Biochemist: How does an antibody grip an exposed hydrophobic patch ringed by acids and arginines, covering the nonpolar side chains without stranding the charges? That is the problem at this site on a DUF982 domain-containing protein from Rhizobiaceae.

The target sequence is: MRNTSWEKPVHVTFGHLGTEYVKSPFEALALLTDRWPDMRGPEFVRARSACRAALDGRKSPEEARQQFEQAVSEARLYTH

The starting Fv is: VH: QVQLQQSGPRLVRPSQTLSLTCAISGDSIGSKFAIWSWIRQSPSRGLEWLGRTNFLTPPSNKYAVSVESRITVNPDTSRNQFTLQLNSVTPEDTALYYCARKLIGGDDGTAFDYWGQGTLVTVSS VL: QSALTQPASVSGSPGQSITISCTGTSSDIGGGSYVHWYQQHPDKAPKVLLYEDSKRASGVSSRFSGSKSGNTASLTISGLQAEDQADYHCQSGAGGFVTVFGGGTKLTVL

Predicted starting complex, target first:
Amino acid sequence: MRNTSWEKPVHVTFGHLGTEYVKSPFEALALLTDRWPDMRGPEFVRARSACRAALDGRKSPEEARQQFEQAVSEARLYTH
Amino acid sequence: QVQLQQSGPRLVRPSQTLSLTCAISGDSIGSKFAIWSWIRQSPSRGLEWLGRTNFLTPPSNKYAVSVESRITVNPDTSRNQFTLQLNSVTPEDTALYYCARKLIGGDDGTAFDYWGQGTLVTVSS
Amino acid sequence: QSALTQPASVSGSPGQSITISCTGTSSDIGGGSYVHWYQQHPDKAPKVLLYEDSKRASGVSSRFSGSKSGNTASLTISGLQAEDQADYHCQSGAGGFVTVFGGGTKLTVL
């Protein structure tokens, strides 16, 4: 599998704890797996699936990025 | 069934490089979503994650801040193994070293599910 | 020095229930990170006991249960048995894409 980075990172903010700059479908999948809020809704499920698919070459990295942004929004991991 | 077999020296002198190898059988280092990690254990610090390599080409490595200036983890797909190199060791690096596997992004198996047998490394003059 | 805090030791008698705590911060457990638990007998590698807060690994007795609230995860062992005497470690993901472990807890069955 190729390690494909996004041109623009996704900014993921954990309240006042700081911002993670997520640079690839792999990093997104790692974050979704290891460090995600307990309320895991439909966008979380779609993001995990899309990031896996991008790593498999079944979806574009940009499709996975967009879906990951929806999961970030669902979890409210952004600055107001 | 997955097995992780470790090898490497048991005694290393201060300022030298600690090098360990983890050979994989029953799985491939390039297996989907597998993360290959080094973890060490000492009485004073318990278990301490050191770093990982992954299944991508090139791999996306990550290291613990405490060792990131001294550590390298290298996959070797031709030998189906991965290595730890820890530079400039001191007696505080004396520990029982483990390699371990984790699968990410699946429905099950997000913990370290397979571990090597452990290699006790002493750093001493 | 460990990122997650566990009691150094706990003890119990056969048949009793015991609980081992694992406390982190908002950058790991408190941020929603999954907590995993490992059992380690003397001279052996750790073995997955619980994963993703409360799910039991294959072959693990229902006497082992897990929970998580706020910054703290808990492992509960009911109906304590002699073979439960071991070290127990908690583990979580943390900020910066790293992994952290607790200091470990030695369980003694008296």

Structural biologist: Every structure and binding change here is a computed prediction, with nothing measured. Antibody residues carry HC or LC for the heavy or light chain, and all others belong to the target. Numbering runs sequentially along each chain, without an antibody scheme. Each round is compared with the parent sequence, the best design so far.

Biochemist: Is it correct to say that HC K102T + LC S33D outperforms the parent sequence?

Structural biologist: No, it is predicted to underperform badly. In the parent, HC Lys102 forms a salt bridge with Asp34, while LC Ser33 hydrogen-bonds to that residue's backbone. The variant has no reliable pose to inspect. Removing a positive charge and adding a negative one near Asp34 is plausibly unfavorable, but the two effects cannot be separated.

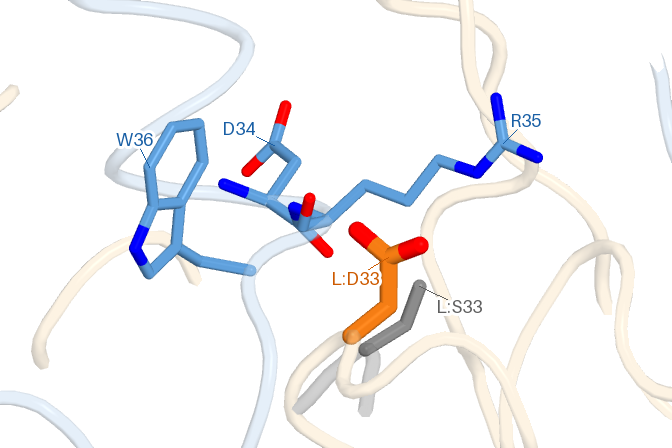
LC S33D near target Asp34, Arg35 and Trp36, with the variant laid onto the parent's pose, the old side chain gray, the new one orange and target residues blue. The close-ups each come from a single predicted structure, whose polar contacts are dashed; some don't hold up in repeat predictions, and the text doesn't count them.

Biochemist: Gain, loss or no change from HC K32G + LC G93Q?

Structural biologist: A predicted gain, and this becomes the parent sequence. HC Gly32 gives up the lysine's salt bridge to Asp56, while LC Gln93 rests against Asp34, which glycine hardly reached. Nearby, HC Phe55 gains contact with target Leu55. Added packing may outweigh the lost bridge, though neither mutation is tested alone.

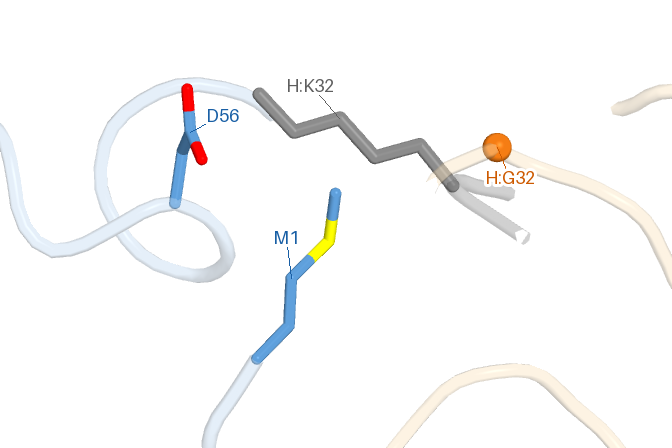
HC K32G beside target Met1 and Asp56.

Biochemist: Your verdict on HC F55L + HC L56N + HC S60N + LC G32F: a help, a hindrance or neither?

Structural biologist: A major hindrance, as modelled. HC Phe55 and HC Leu56 both cover target Phe26 and Leu55 in the parent, and their replacements leave that patch. LC Phe32 finds Phe14, Trp36 and Pro37, apparently too little to compensate for the lost hydrophobic cover.

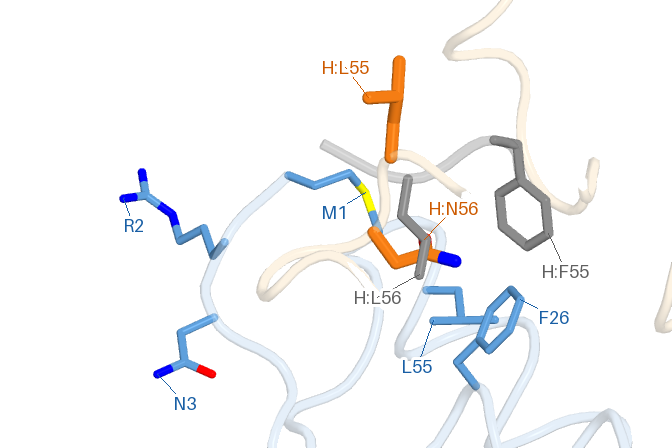
HC L56N + HC F55L with target Met1, Asn3, Phe26 and Leu55.

Biochemist: Is HC T110S + LC Y34F predicted to strengthen or weaken binding?

Structural biologist: Neither; predicted binding stays about the same, so the parent stands. HC position 110 only grazes Thr33 either way. LC Phe34 loses the tyrosine's hydrogen bonds to Trp36 and Arg40, but keeps its packing against Thr33, Asp34 and Arg40 and its backbone bond to Asp34. The hydroxyl therefore looks dispensable.

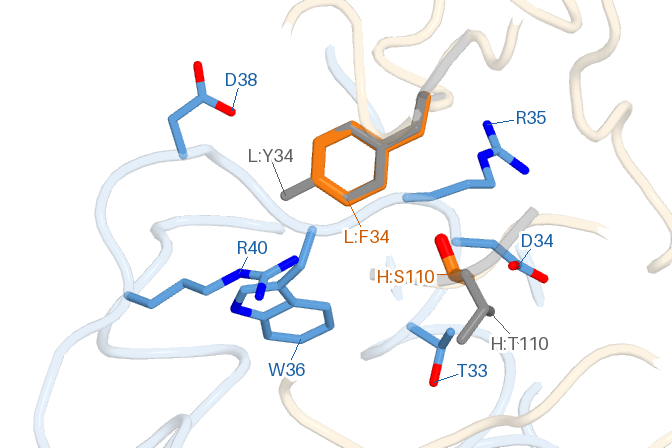
LC Y34F + HC T110S around target Thr33, Asp34, Trp36 and Arg40.

Biochemist: Does HC G32K + HC T57S + HC S60N + HC K102G outperform the parent sequence?

Structural biologist: No, it falls far below in the prediction. Glycine cannot replace the salt bridge from HC Lys102 to Asp34. As in the first round, removing that lysine coincides with no dependable pose, which makes it the leading suspect among these mutations.

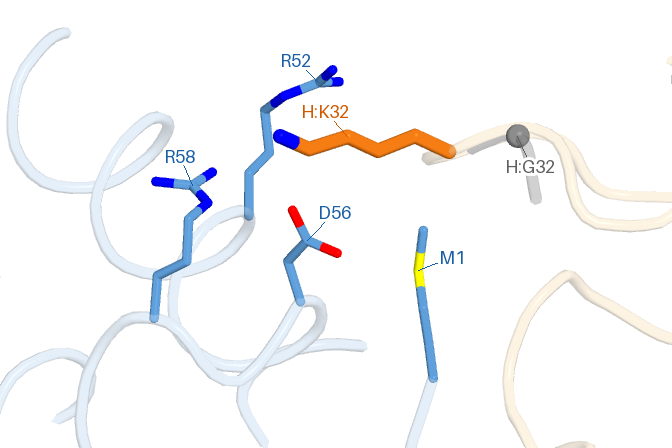
HC G32K, laid onto the parent's pose, near target Met1, Arg52, Asp56 and Arg58.

Biochemist: Gain, loss or no change from HC F55I + HC G105E?

Structural biologist: A large computed loss. HC Gly105 hydrogen-bonds through its backbone to Thr33 and Arg52. Glutamate instead makes salt bridges to Arg48 and Arg52, but the pose shifts, and HC Ile55 loses the phenylalanine's contacts with target Met1, Phe26 and Leu55. Either mutation could be responsible; attractive charge pairs may not repay a disturbed fit.

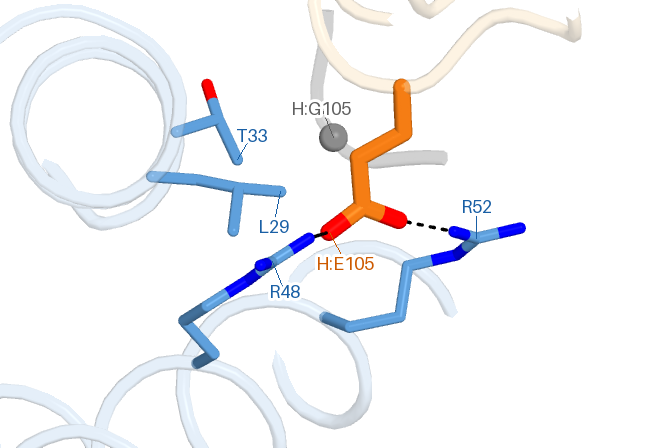
HC G105E with target Leu29, Thr33, Arg48 and Arg52, the old binder laid onto the new pose.

Biochemist: Is HC T57L + LC G30I a help, a hindrance or neither?

Structural biologist: Neither, really, by prediction, and the parent stays. HC Leu57 keeps the threonine's hydrogen bonds to Met1 and Asn3, presumably because they run from backbone to backbone. LC Gly30 only brushes Leu17, and isoleucine finds no lasting contact.

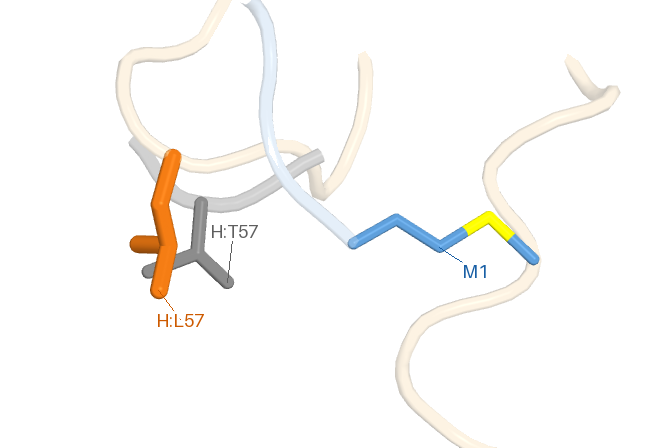
HC T57L beside target Met1.

Biochemist: Is HC L56N + HC T57S expected to strengthen or weaken binding?

Structural biologist: It is expected to weaken it sharply. HC Asn56 scarcely reaches target Phe26 and Leu55, where leucine sat snugly, and HC Ser57 moves its backbone pairing to Thr4. A polar amide is a poor partner for a nonpolar patch, so I suspect HC L56N, which also features in the third round's loss.

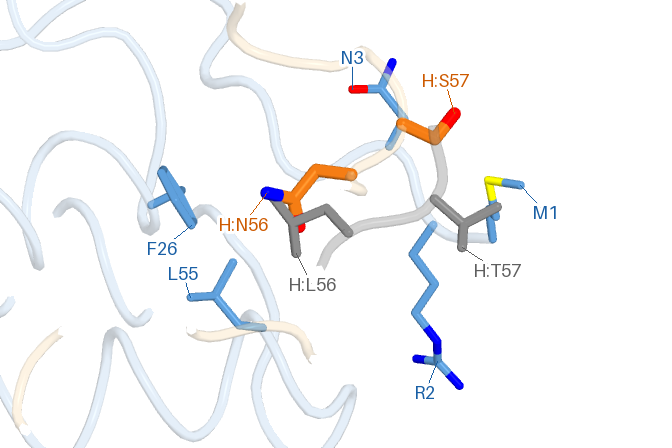
HC L56N + HC T57S with target Met1, Asn3, Phe26 and Leu55.

Biochemist: Would you say HC I104S + HC G106D + LC Y34Q + LC F97M outperforms the parent sequence?

Structural biologist: No, its modelled binding is far weaker. HC Ser104 loses the isoleucine's packing against Phe26, Leu29 and Thr33, and HC Asp106 loses a backbone bond to Arg48. LC Gln34 retains only the backbone bond to Asp34, while LC Met97 trades Glu27 and Leu31 for Phe26. Thinner packing along the target helix probably matters, but no single mutation can be blamed.

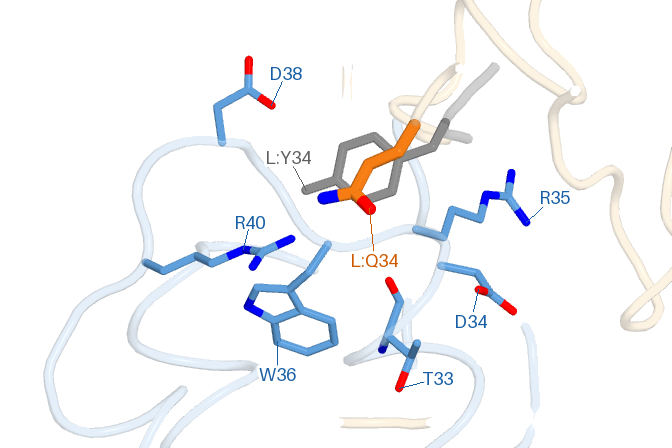
LC Y34Q near target Thr33, Asp34, Trp36 and Arg40.

Biochemist: Gain, loss or no change from HC G106E + HC D107R + LC S26L + LC G30L?

Structural biologist: No real change is predicted, so none is kept. Arg48 loses both the backbone bond from HC Gly106 and the salt bridge from HC Asp107, and the LC leucines merely skim Leu17 and Arg35. Either Arg48 contributes little, or gains elsewhere compensate, including a bridge from HC Lys62 to Glu27.

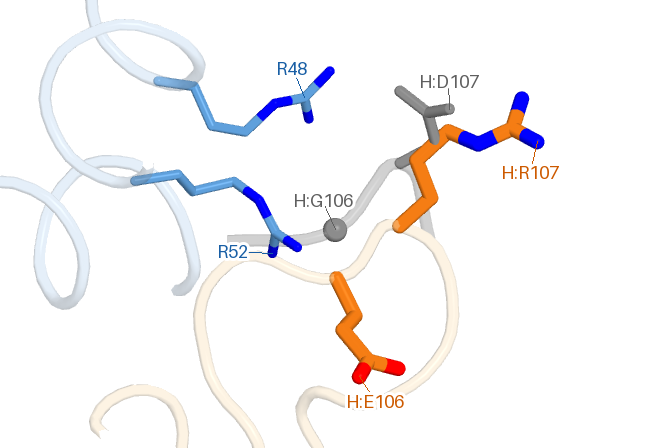
HC G106E + HC D107R beside target Arg48 and Arg52.

Biochemist: What is your verdict on HC S60N + HC A111G: help, hindrance or neither?

Structural biologist: A predicted help, and both mutations enter the parent sequence. Where serine hardly touched the target, HC Asn60 lies against Phe26 and hydrogen-bonds to Glu27, which also pairs with HC Lys62. The longer amide seems suited to this boundary between nonpolar and charged surface, and its earlier appearances came with other, probably damaging mutations. HC position 111 makes no stable contact either way, though an indirect effect is possible.

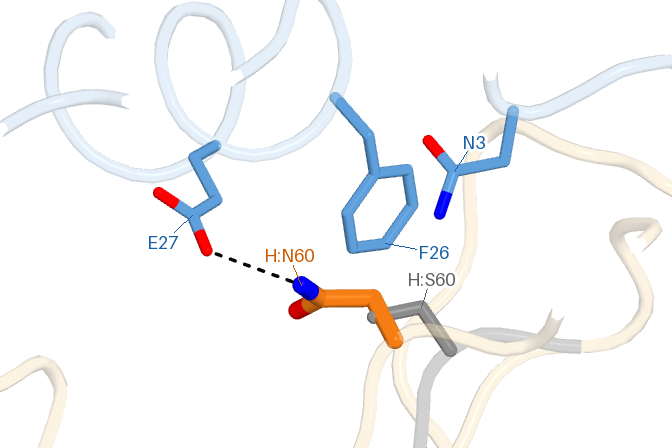
HC S60N with target Asn3, Phe26 and Glu27.

Biochemist: Should HC L56Q + HC T57L + HC P58S + LC S26N strengthen or weaken binding?

Structural biologist: It is predicted to weaken it greatly. HC Gln56 abandons the leucine's contacts with Met1, Asn3 and Phe26, and the next two HC residues lose their backbone bonds to the target's N-terminus. LC Asn26 gains packing against Leu17 without rescuing the design. Once more, a polar residue at HC position 56 accompanies a large loss.

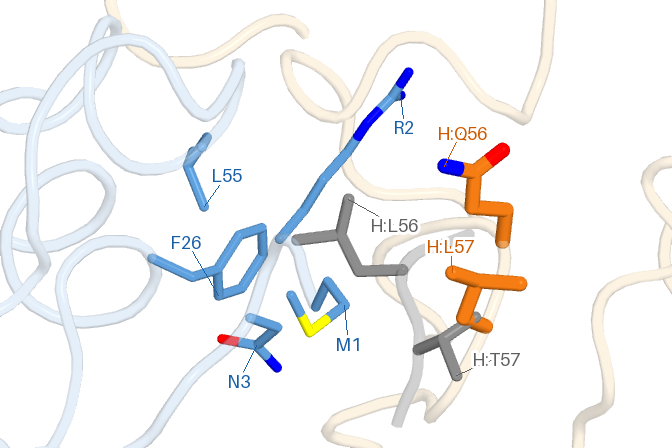
HC L56Q + HC T57L near target Met1, Arg2, Asn3 and Phe26.

Biochemist: Is it correct that HC I35A + HC N60K outperforms the parent sequence?

Structural biologist: No, it underperforms in the prediction. HC Ala35 is too short to keep the isoleucine's packing against Phe26. HC Lys60 touches Glu27 but lacks the asparagine's hydrogen bond and Phe26 contact, and the HC Lys62 bridge disappears. Both mutations reduce contact with Phe26, which may explain the decline.

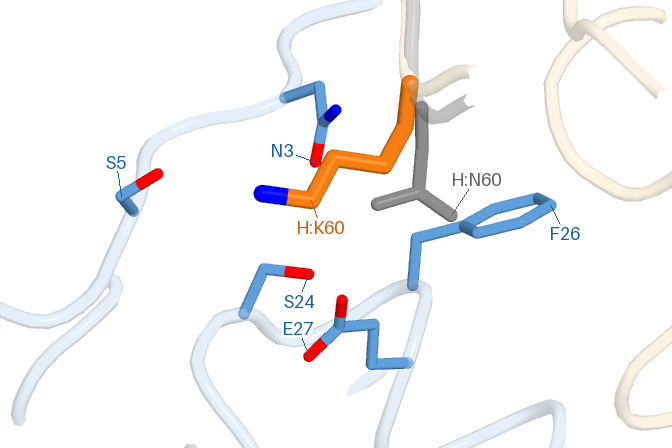
HC N60K with target Asn3, Phe26 and Glu27.

Biochemist: Gain, loss or no change from HC I29S + HC G32K + HC T57S + HC D108S?

Structural biologist: A computed gain, giving a new parent sequence. HC Lys32 restores the salt bridge to Asp56, while HC Ser57 lets go of the backbone bonds to Met1 and Asn3. HC positions 29 and 108 have no persistent target contact before or after. The bridge may help here, but the second round improved while removing it, so the contacts do not fully explain this.

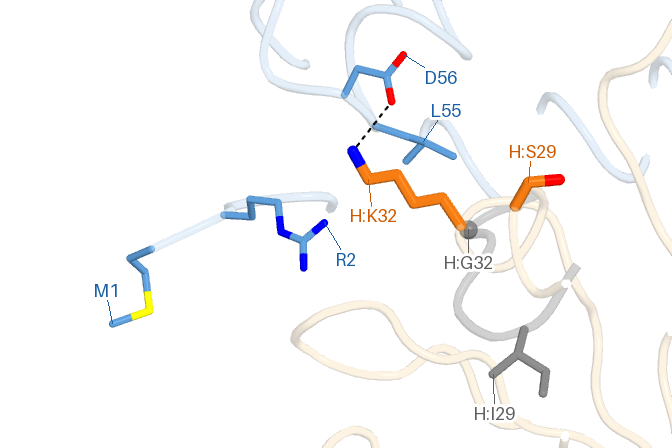
HC G32K + HC I29S near target Met1, Arg2, Leu55 and Asp56.

Biochemist: And HC K102R + LC Q93G: a help, a hindrance or neither?

Structural biologist: Neither, as modelled, so the parent stands. HC Arg102 preserves the salt bridge to Asp34, suggesting that either positive side chain serves. LC Gly93 loses the glutamine's packing against Asp34 and Arg35 at no evident net cost, which cautions against crediting that glutamine alone for the earlier gain.

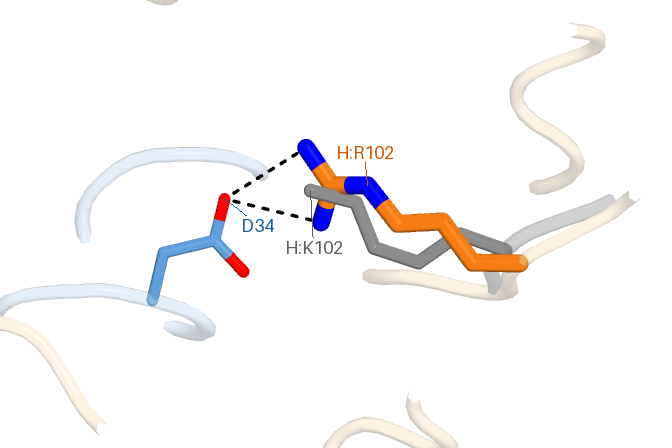
HC K102R beside target Asp34.

Biochemist: Which design comes out best overall?

Structural biologist: The one from the fourteenth round, with far better predicted binding than the start and a confidently modelled interface. Its net mutations are HC I29S + HC T57S + HC S60N + HC D108S + HC A111G + LC G93Q.

Its sequence is: VH: QVQLQQSGPRLVRPSQTLSLTCAISGDSSGSKFAIWSWIRQSPSRGLEWLGRTNFLSPPNNKYAVSVESRITVNPDTSRNQFTLQLNSVTPEDTALYYCARKLIGGDSGTGFDYWGQGTLVTVSS VL: QSALTQPASVSGSPGQSITISCTGTSSDIGGGSYVHWYQQHPDKAPKVLLYEDSKRASGVSSRFSGSKSGNTASLTISGLQAEDQADYHCQSQAGGFVTVFGGGTKLTVL

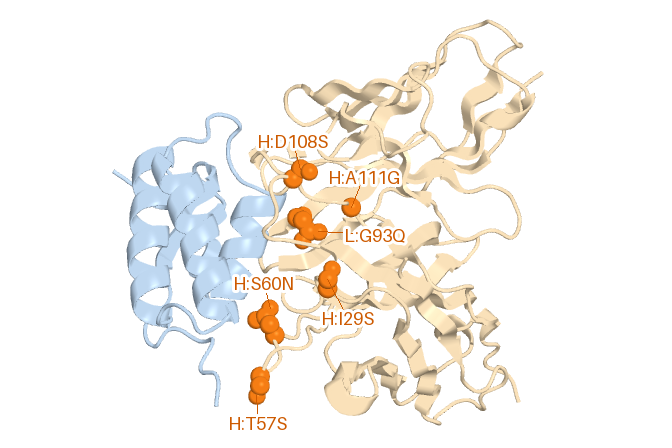
The whole final complex, with the target pale blue, the binder pale orange and side chains that differ from the start as orange spheres.

Biochemist: So what does this target want from a binder?

Structural biologist: Since the mutations come in groups, individual roles are inferences. The predictions favor hydrophobic cover over target Phe26, Leu29, Ala30 and Leu55, supplied by HC Phe33, HC Ile35, HC Leu56 and HC Ile104, with LC Phe97 alongside. They also favor an aromatic ring at LC position 34, with or without its hydroxyl.

Around that core, they favor partners for the acids: lysine or arginine at HC position 102 for Asp34, and HC Asn60 with HC Lys62 for Glu27. The bridges to Arg48 and Asp56 look more negotiable. The predictions argue against polar amides at HC position 56, smaller side chains over the hydrophobic patch, and losing the charge at HC position 102. They also support keeping HC Phe55 and HC Gly105, since new salt bridges appear to be a poor trade when the core packing slips.